A lysine partway along a helix of the target, small ribosomal subunit protein bS20 from Gammaproteobacteria, sits in the middle of the site covered by our starting nanobody. Its side chain offers both a charged tip to pair with and a greasy stem to lean on. All the binding effects and structures described here are predicted by computer, and none has been measured.

Target sequence: MANTAQARKRVRQADTRRLRNMSQNSSMRTIIKKFNKMIESNMIKEAKEFFTDVVKKVDTMVTKKLIHLNRASRLKSRLSKKLAAHSSK

Starting nanobody: QVQLVESGGGLVQSGDSLRLSCTASGRISSLGSVGWYRQAPGKRRELVADIIFGDIIDYADSVKGRFTISRDNTKDTVYLQMNSLKPEDTAVYYCNAFSDDKEELYWGKGTQVTVSS

Residues are numbered sequentially along each chain, without an antibody scheme. That lysine is Lys34, and its tip meets the binder's Asp50 and Ser33. The binder's CDR2 loop lies against target Ser27, Thr30 and Ile31, while CDR3 covers the stretch from Thr30 to Met43. Each variant is made from the best design so far, the incumbent, and compared with it.

The first edit is Asp55 to Asn in CDR2, and predicted binding is about the same. The aspartate hydrogen-bonds to target Ser23 and Ser27, whereas the neutral asparagine finds no lasting partner. Those bonds seem to add little here, perhaps because water can satisfy the serines just as well. The starting design remains the incumbent.

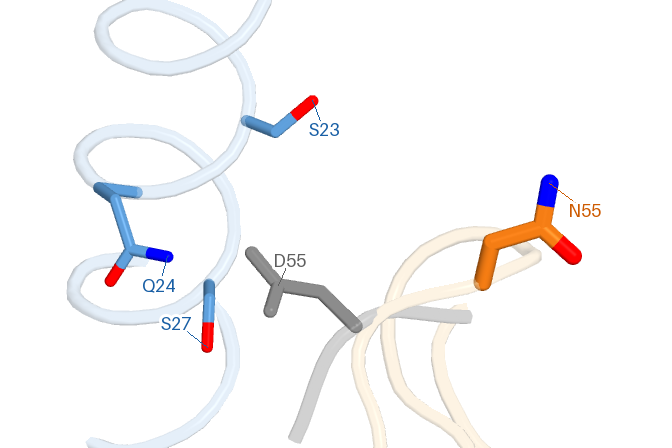
Asp55 to Asn, with the old side chain in gray, the new one in orange, and target Ser23, Gln24 and Ser27 in blue. These views use one predicted model apiece and draw its polar contacts as dashes; the text follows the consensus of the predictions, so the two can differ.

The next variant combines Asp50 to Phe and Asp58 to Glu in CDR2 with Phe98 to Tyr in CDR3. Predicted binding is far weaker. In the incumbent, Asp50 forms a salt bridge with target Lys34, Asp58 sits near the like-charged target Asp53, and Phe98 lies across target Thr30, Lys33, Lys34 and Lys37. The variant cannot be placed reliably on the target and is dropped. Losing the salt bridge is a plausible cause, but the edits cannot be separated.

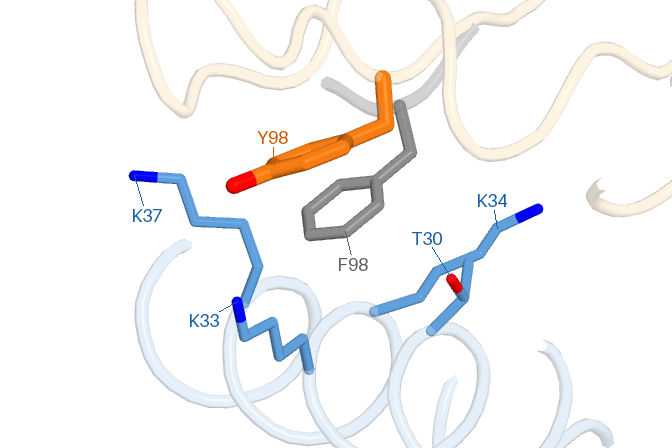
Phe98 to Tyr, overlaid on the incumbent's pose, with target Thr30, Lys33, Lys34 and Lys37.

With Asp50 to Glu alone, predicted affinity is essentially unchanged. The longer acid still pairs with target Lys34, which gains a hydrogen bond from binder Tyr37 and loses the one from binder Ser33. The lysine appears to accept either reach so long as the charge is there. Asp50 stays.

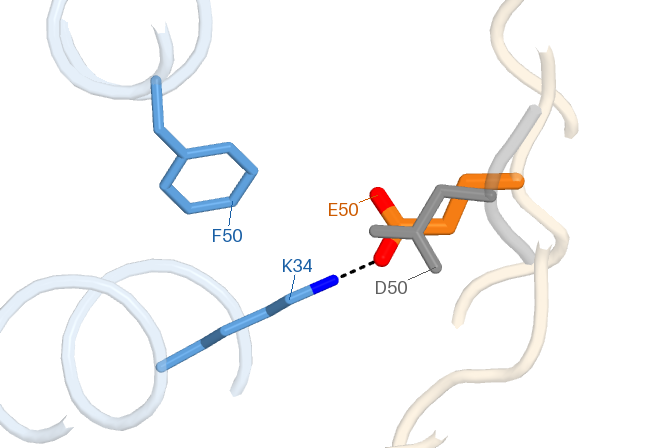
Asp50 to Glu beside the target's Lys34 and Phe50.

In CDR3, Glu103 to Gly leaves predicted binding about where it was. The glutamate only grazes target Lys33 and Lys37, and glycine still brushes Lys37 while binder Asp100 settles against Lys33. There was probably little to lose, and the edit is not kept.

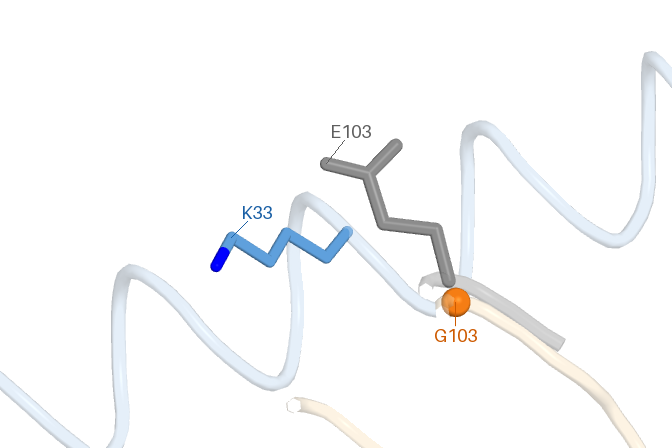
Glu103 to Gly near target Lys33.

Back in CDR2, the edit is Phe53 to His, and predicted affinity increases. Phenylalanine rests against target Ser26. Histidine keeps that contact, extends it to Ser27 and Thr30, and hydrogen-bonds to Thr30. A ring with polar nitrogens likely suits this hydroxyl-rich patch better than a plain hydrocarbon ring does. This variant becomes the incumbent.

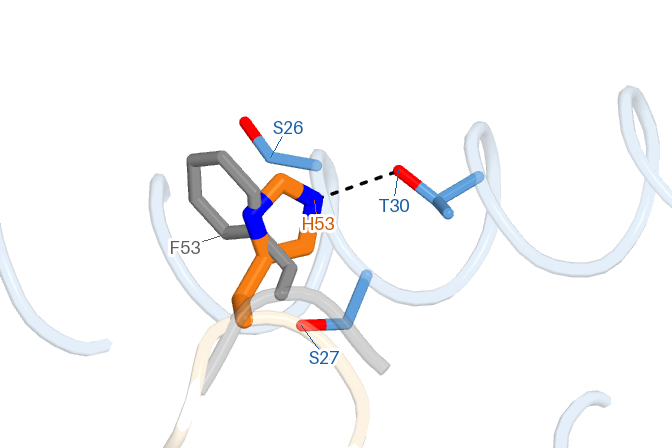
Phe53 to His with target Ser26, Ser27 and Thr30.

Asp50 to Glu returns, now with Glu104 to Tyr and Leu105 to Glu in CDR3. Predicted affinity decreases sharply, and no dependable complex emerges. The edits remove Glu104's salt bridge to target Lys37 and put a charge where leucine nestles among target Lys34, Lys37, Met38 and Met43. Since Asp50 to Glu was neutral earlier, suspicion falls on the CDR3 pair, though on neither individually. The incumbent stands.

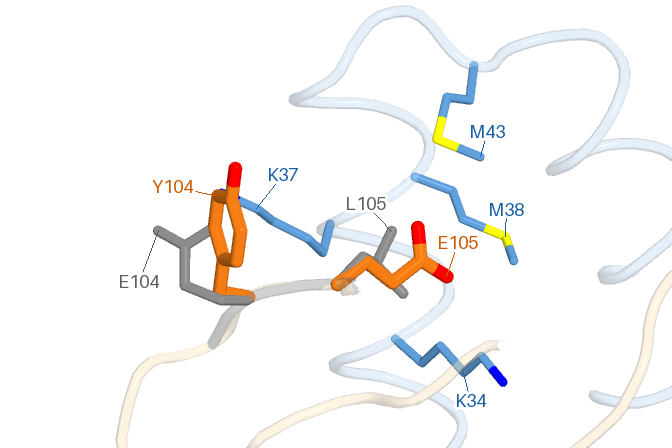
Leu105 to Glu and Glu104 to Tyr, overlaid on the incumbent's pose, with target Lys34, Lys37, Met38 and Met43.

Changing Phe98 to Trp makes predicted binding far weaker. The phenyl ring lies on target Thr30 and against Lys33, Lys34 and Lys37, whose stems can form a nonpolar bed. With tryptophan, the nanobody has no convincing position on the target, so there are no new contacts to inspect. The larger ring may simply not fit, and it is discarded.

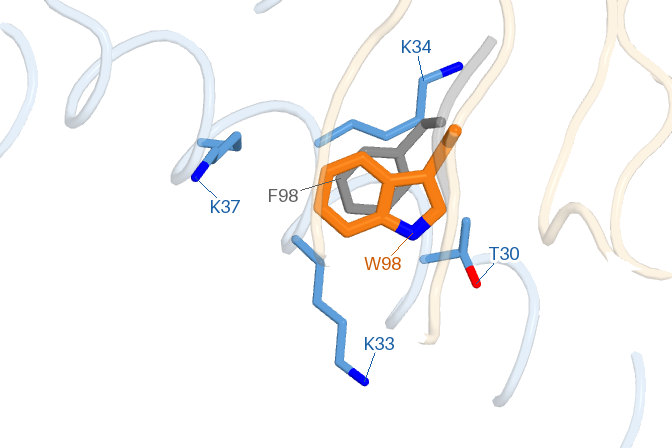
Phe98 to Trp among target Thr30, Lys33, Lys34 and Lys37.

At the same position, Phe98 to Leu gives weaker predicted binding. Leucine reaches target Lys33 and Lys34 but lets go of Thr30 and Lys37, and the nanobody shifts. Binder Tyr37 and Arg44 pick up contacts, while Ile52 leaves target Ile31 and His53 loses its hydrogen bond to target Thr30. Taken with the tryptophan result, this suggests a close match to phenylalanine's size and flat shape. Phe98 stays.

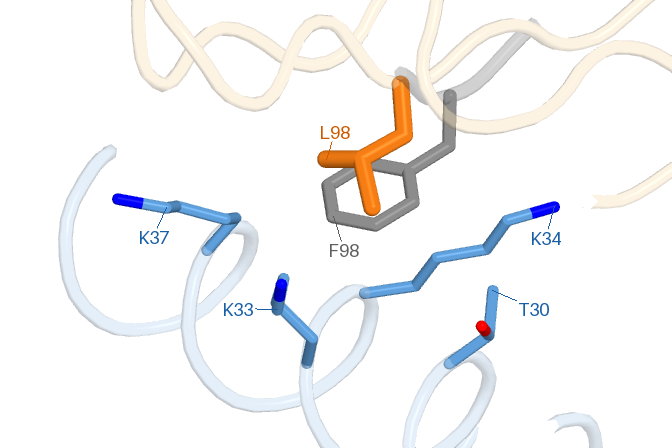
Phe98 to Leu with target Thr30, Lys33, Lys34 and Lys37.

Three CDR3 edits come together: Phe98 to Ala, Asp100 to Gly and Leu105 to Ile. Predicted binding is much weaker, with no trustworthy arrangement of the two proteins. The variant gives up the phenyl ring and the aspartate that hydrogen-bonds to target Thr30, and reshapes the side chain facing the target's methionines. The missing ring is a reasonable suspect, although its share is unknown. None of these edits is kept.

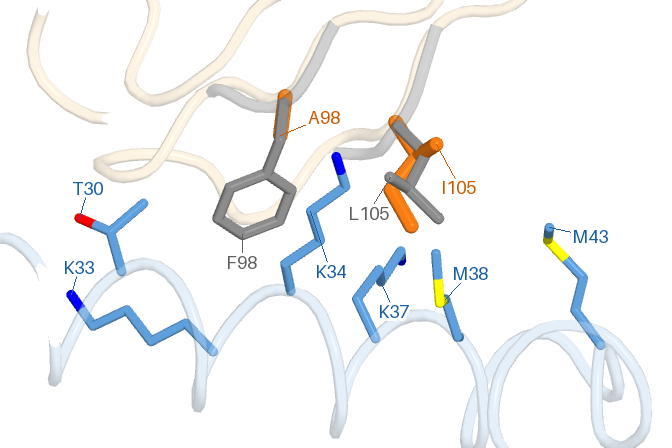
Leu105 to Ile and Phe98 to Ala, overlaid on the incumbent's pose, with target Thr30, Lys33, Lys34, Lys37, Met38 and Met43.

Another variant touches every CDR, with Gly32 to Pro, Ile52 to Val and Glu104 to Asp. Predicted affinity decreases steeply. In the incumbent, Gly32 skims target Thr30, Ile52 presses on target Ser27, Thr30 and Ile31, and Glu104 pairs with target Lys37. Proline restricts the backbone and the other edits shorten side chains, so any of them could be responsible. The variant's placement is too uncertain to say more, and it is set aside.

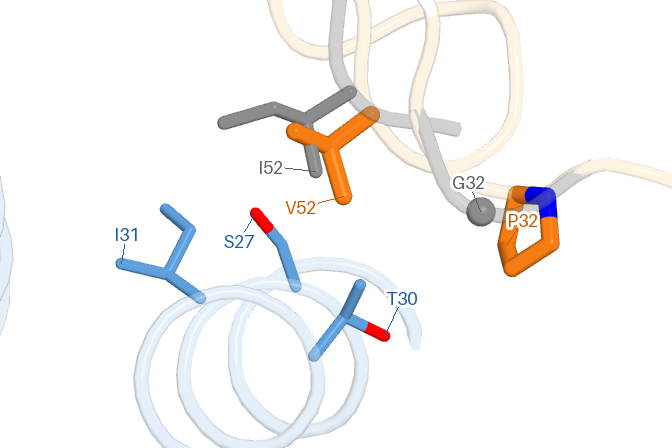
Ile52 to Val and Gly32 to Pro near target Ser27, Thr30 and Ile31.

With Ile56 to Ala in CDR2, plus Asp100 to Ser and Glu103 to Gly in CDR3, predicted binding is weaker. Alanine loses the isoleucine's contact with target Ser27. Serine still hydrogen-bonds to target Thr30 but no longer sits snugly against it, and position 103 loses a backbone hydrogen bond to target Lys37. Binder His53's bond to Thr30 goes too. Several small losses probably add up, and the incumbent holds.

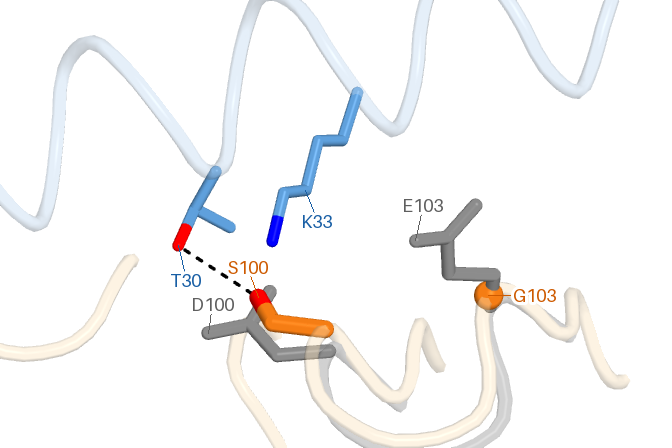
Asp100 to Ser and Glu103 to Gly with target Thr30 and Lys33.

Next comes Asp58 to Ile in CDR2, and predicted binding is far stronger. The aspartate holds a negative charge close to the target's Asp53, whereas isoleucine fits against both that residue and the target's Phe50. The gain likely comes from removing repulsion and adding nonpolar contact in one step. Elsewhere, binder Ile52 trades target Ser27 for Phe50, Arg44 forms a salt bridge with target Glu49, and Asp55 bonds to target Gln24, though Leu105 slips off target Met43. This is the new incumbent, carrying His53 and Ile58.

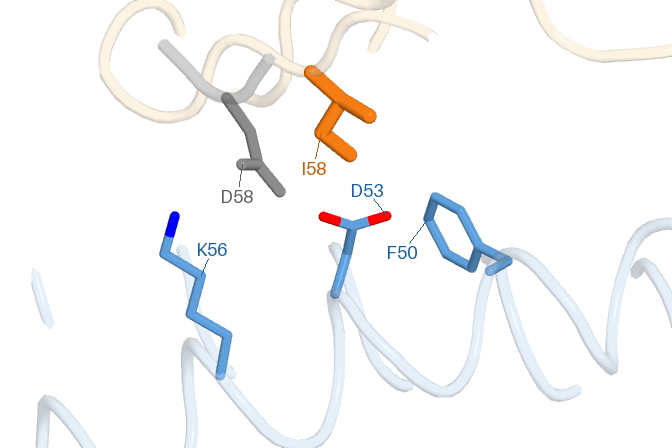
Asp58 to Ile with the target's Phe50, Asp53 and Lys56.

When Ile52 to Val, Phe98 to Leu and Leu105 to Gln are combined, predicted affinity decreases greatly. Valine makes only glancing contact where isoleucine sat firmly on target Thr30, Ile31 and Phe50. Leucine holds only target Lys33, and glutamine swaps nonpolar contacts for a hydrogen bond to target Lys37. The nanobody moves, gaining contacts through Leu47 and Ile56 but breaking framework salt bridges to target Glu46 and Glu49. Thinning the nonpolar core is the likely cost, and the variant is dropped.

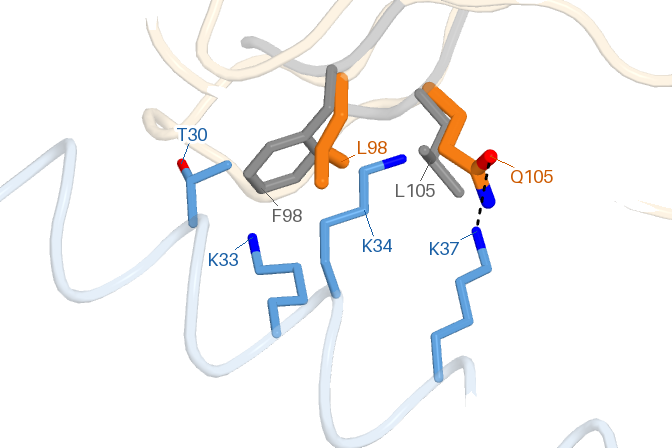
Phe98 to Leu and Leu105 to Gln, with the incumbent overlaid on the variant's pose, beside target Thr30, Lys33, Lys34 and Lys37.

Tried alone, Leu105 to Ile makes no appreciable difference to predicted affinity. Isoleucine keeps target Lys37 and Met38 but loses Lys34. Target Glu49 gains a backbone hydrogen bond from binder Leu47, along with a like-charged neighbor in binder Glu46. Either branched hydrocarbon seems to serve, and the incumbent is unchanged.

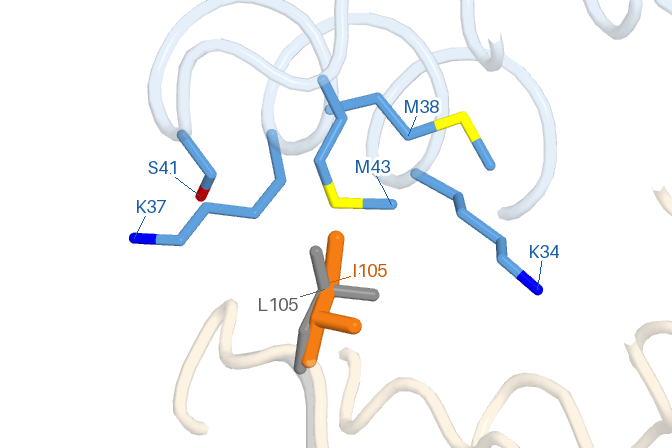
Leu105 to Ile with target Lys34, Lys37, Met38, Ser41 and Met43.

For Ile52 to Asn in CDR2, predicted binding is far weaker. Asparagine abandons target Thr30, Ile31 and Phe50 to hydrogen-bond with Ser27, including its backbone. Binder Asp55 loses its bonds to target Gln24 and Ser27, while binder Asp61 gains a salt bridge to target Lys56. The new polar contacts apparently cannot repay the loss of cover on a greasy patch, so Ile52 stays.

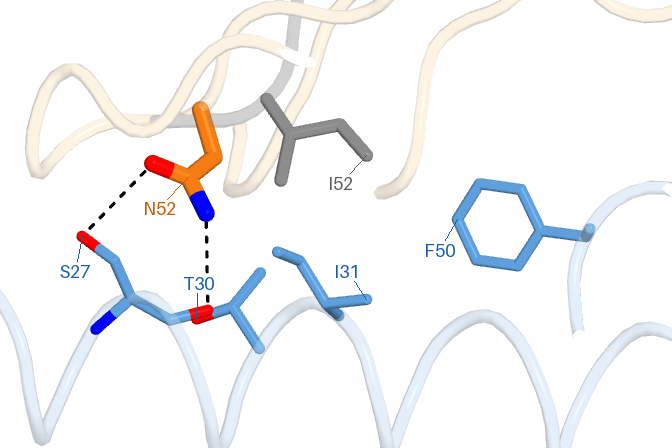
Ile52 to Asn with target Ser27, Thr30, Ile31 and Phe50.

His53 to Gly and Ile56 to Leu in CDR2 arrive with Leu105 to Ile in CDR3, and predicted affinity increases. Glycine gives up the hydrogen bond to target Thr30 and scarcely meets Ser27, but the backbone of neighboring Ile52 now bonds to that serine. Leu56 keeps target Lys57 while releasing Ser27 and Ile31, and Ile105 lies against target Lys37, Met38 and Met43. Binder Leu47 and Glu46 again approach target Glu49.

Leu105 to Ile was neutral alone, so the gain presumably involves the CDR2 edits or the combination. Glycine's flexibility may let the loop settle, but the contacts do not clearly explain the result. All three edits are kept.

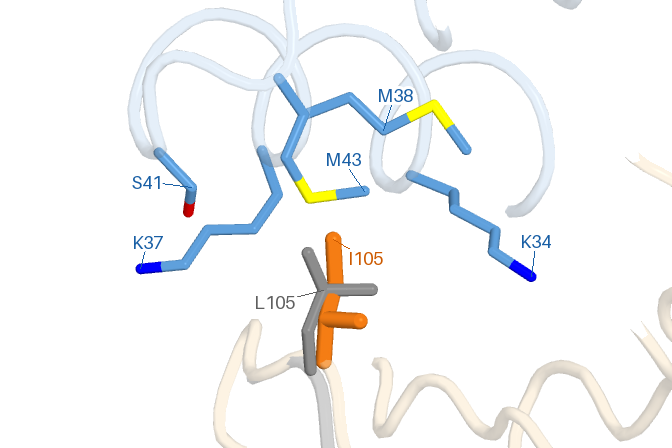
Leu105 to Ile beside target Lys34, Lys37, Met38, Ser41 and Met43.

That variant is the best design overall, with far stronger predicted binding than the start and a confidently modelled interface. Its net edits are Phe53 to Gly, Ile56 to Leu, Asp58 to Ile and Leu105 to Ile.

Final nanobody: QVQLVESGGGLVQSGDSLRLSCTASGRISSLGSVGWYRQAPGKRRELVADIIGGDLIIYADSVKGRFTISRDNTKDTVYLQMNSLKPEDTAVYYCNAFSDDKEEIYWGKGTQVTVSS

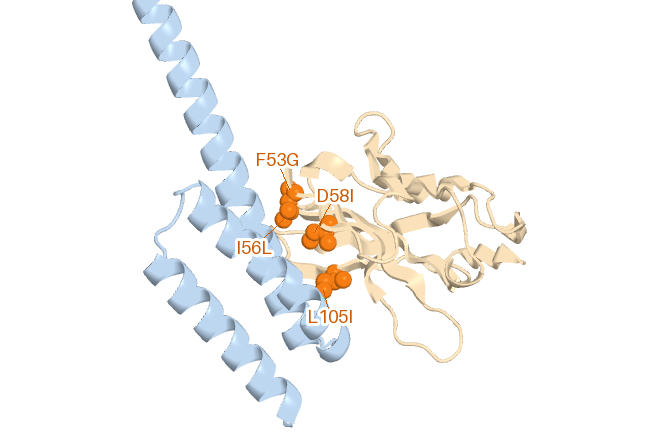
The whole final complex, with the target in pale blue, the binder in pale orange and the side chains that differ from the start as orange spheres.

For this face of bS20, the predictions favor a binder that pairs the tip of target Lys34 with an acid and covers the surrounding surface with well-fitted nonpolar side chains. On the binder, that means Asp or Glu at 50, Phe at 98 across the target's lysines, Ile at 52 over target Ile31 and Phe50, and Leu or Ile at 105 by the target's methionines. Position 58, facing target Asp53, does far better with Ile than with Asp. Binder Glu104 looks worth keeping opposite target Lys37, although it is never edited alone, while positions 53, 55 and 103 allow more freedom.

The predictions disfavor an acid at binder position 58, a larger or smaller side chain at 98, and trading nonpolar contact for hydrogen bonds at 52 and possibly at 105.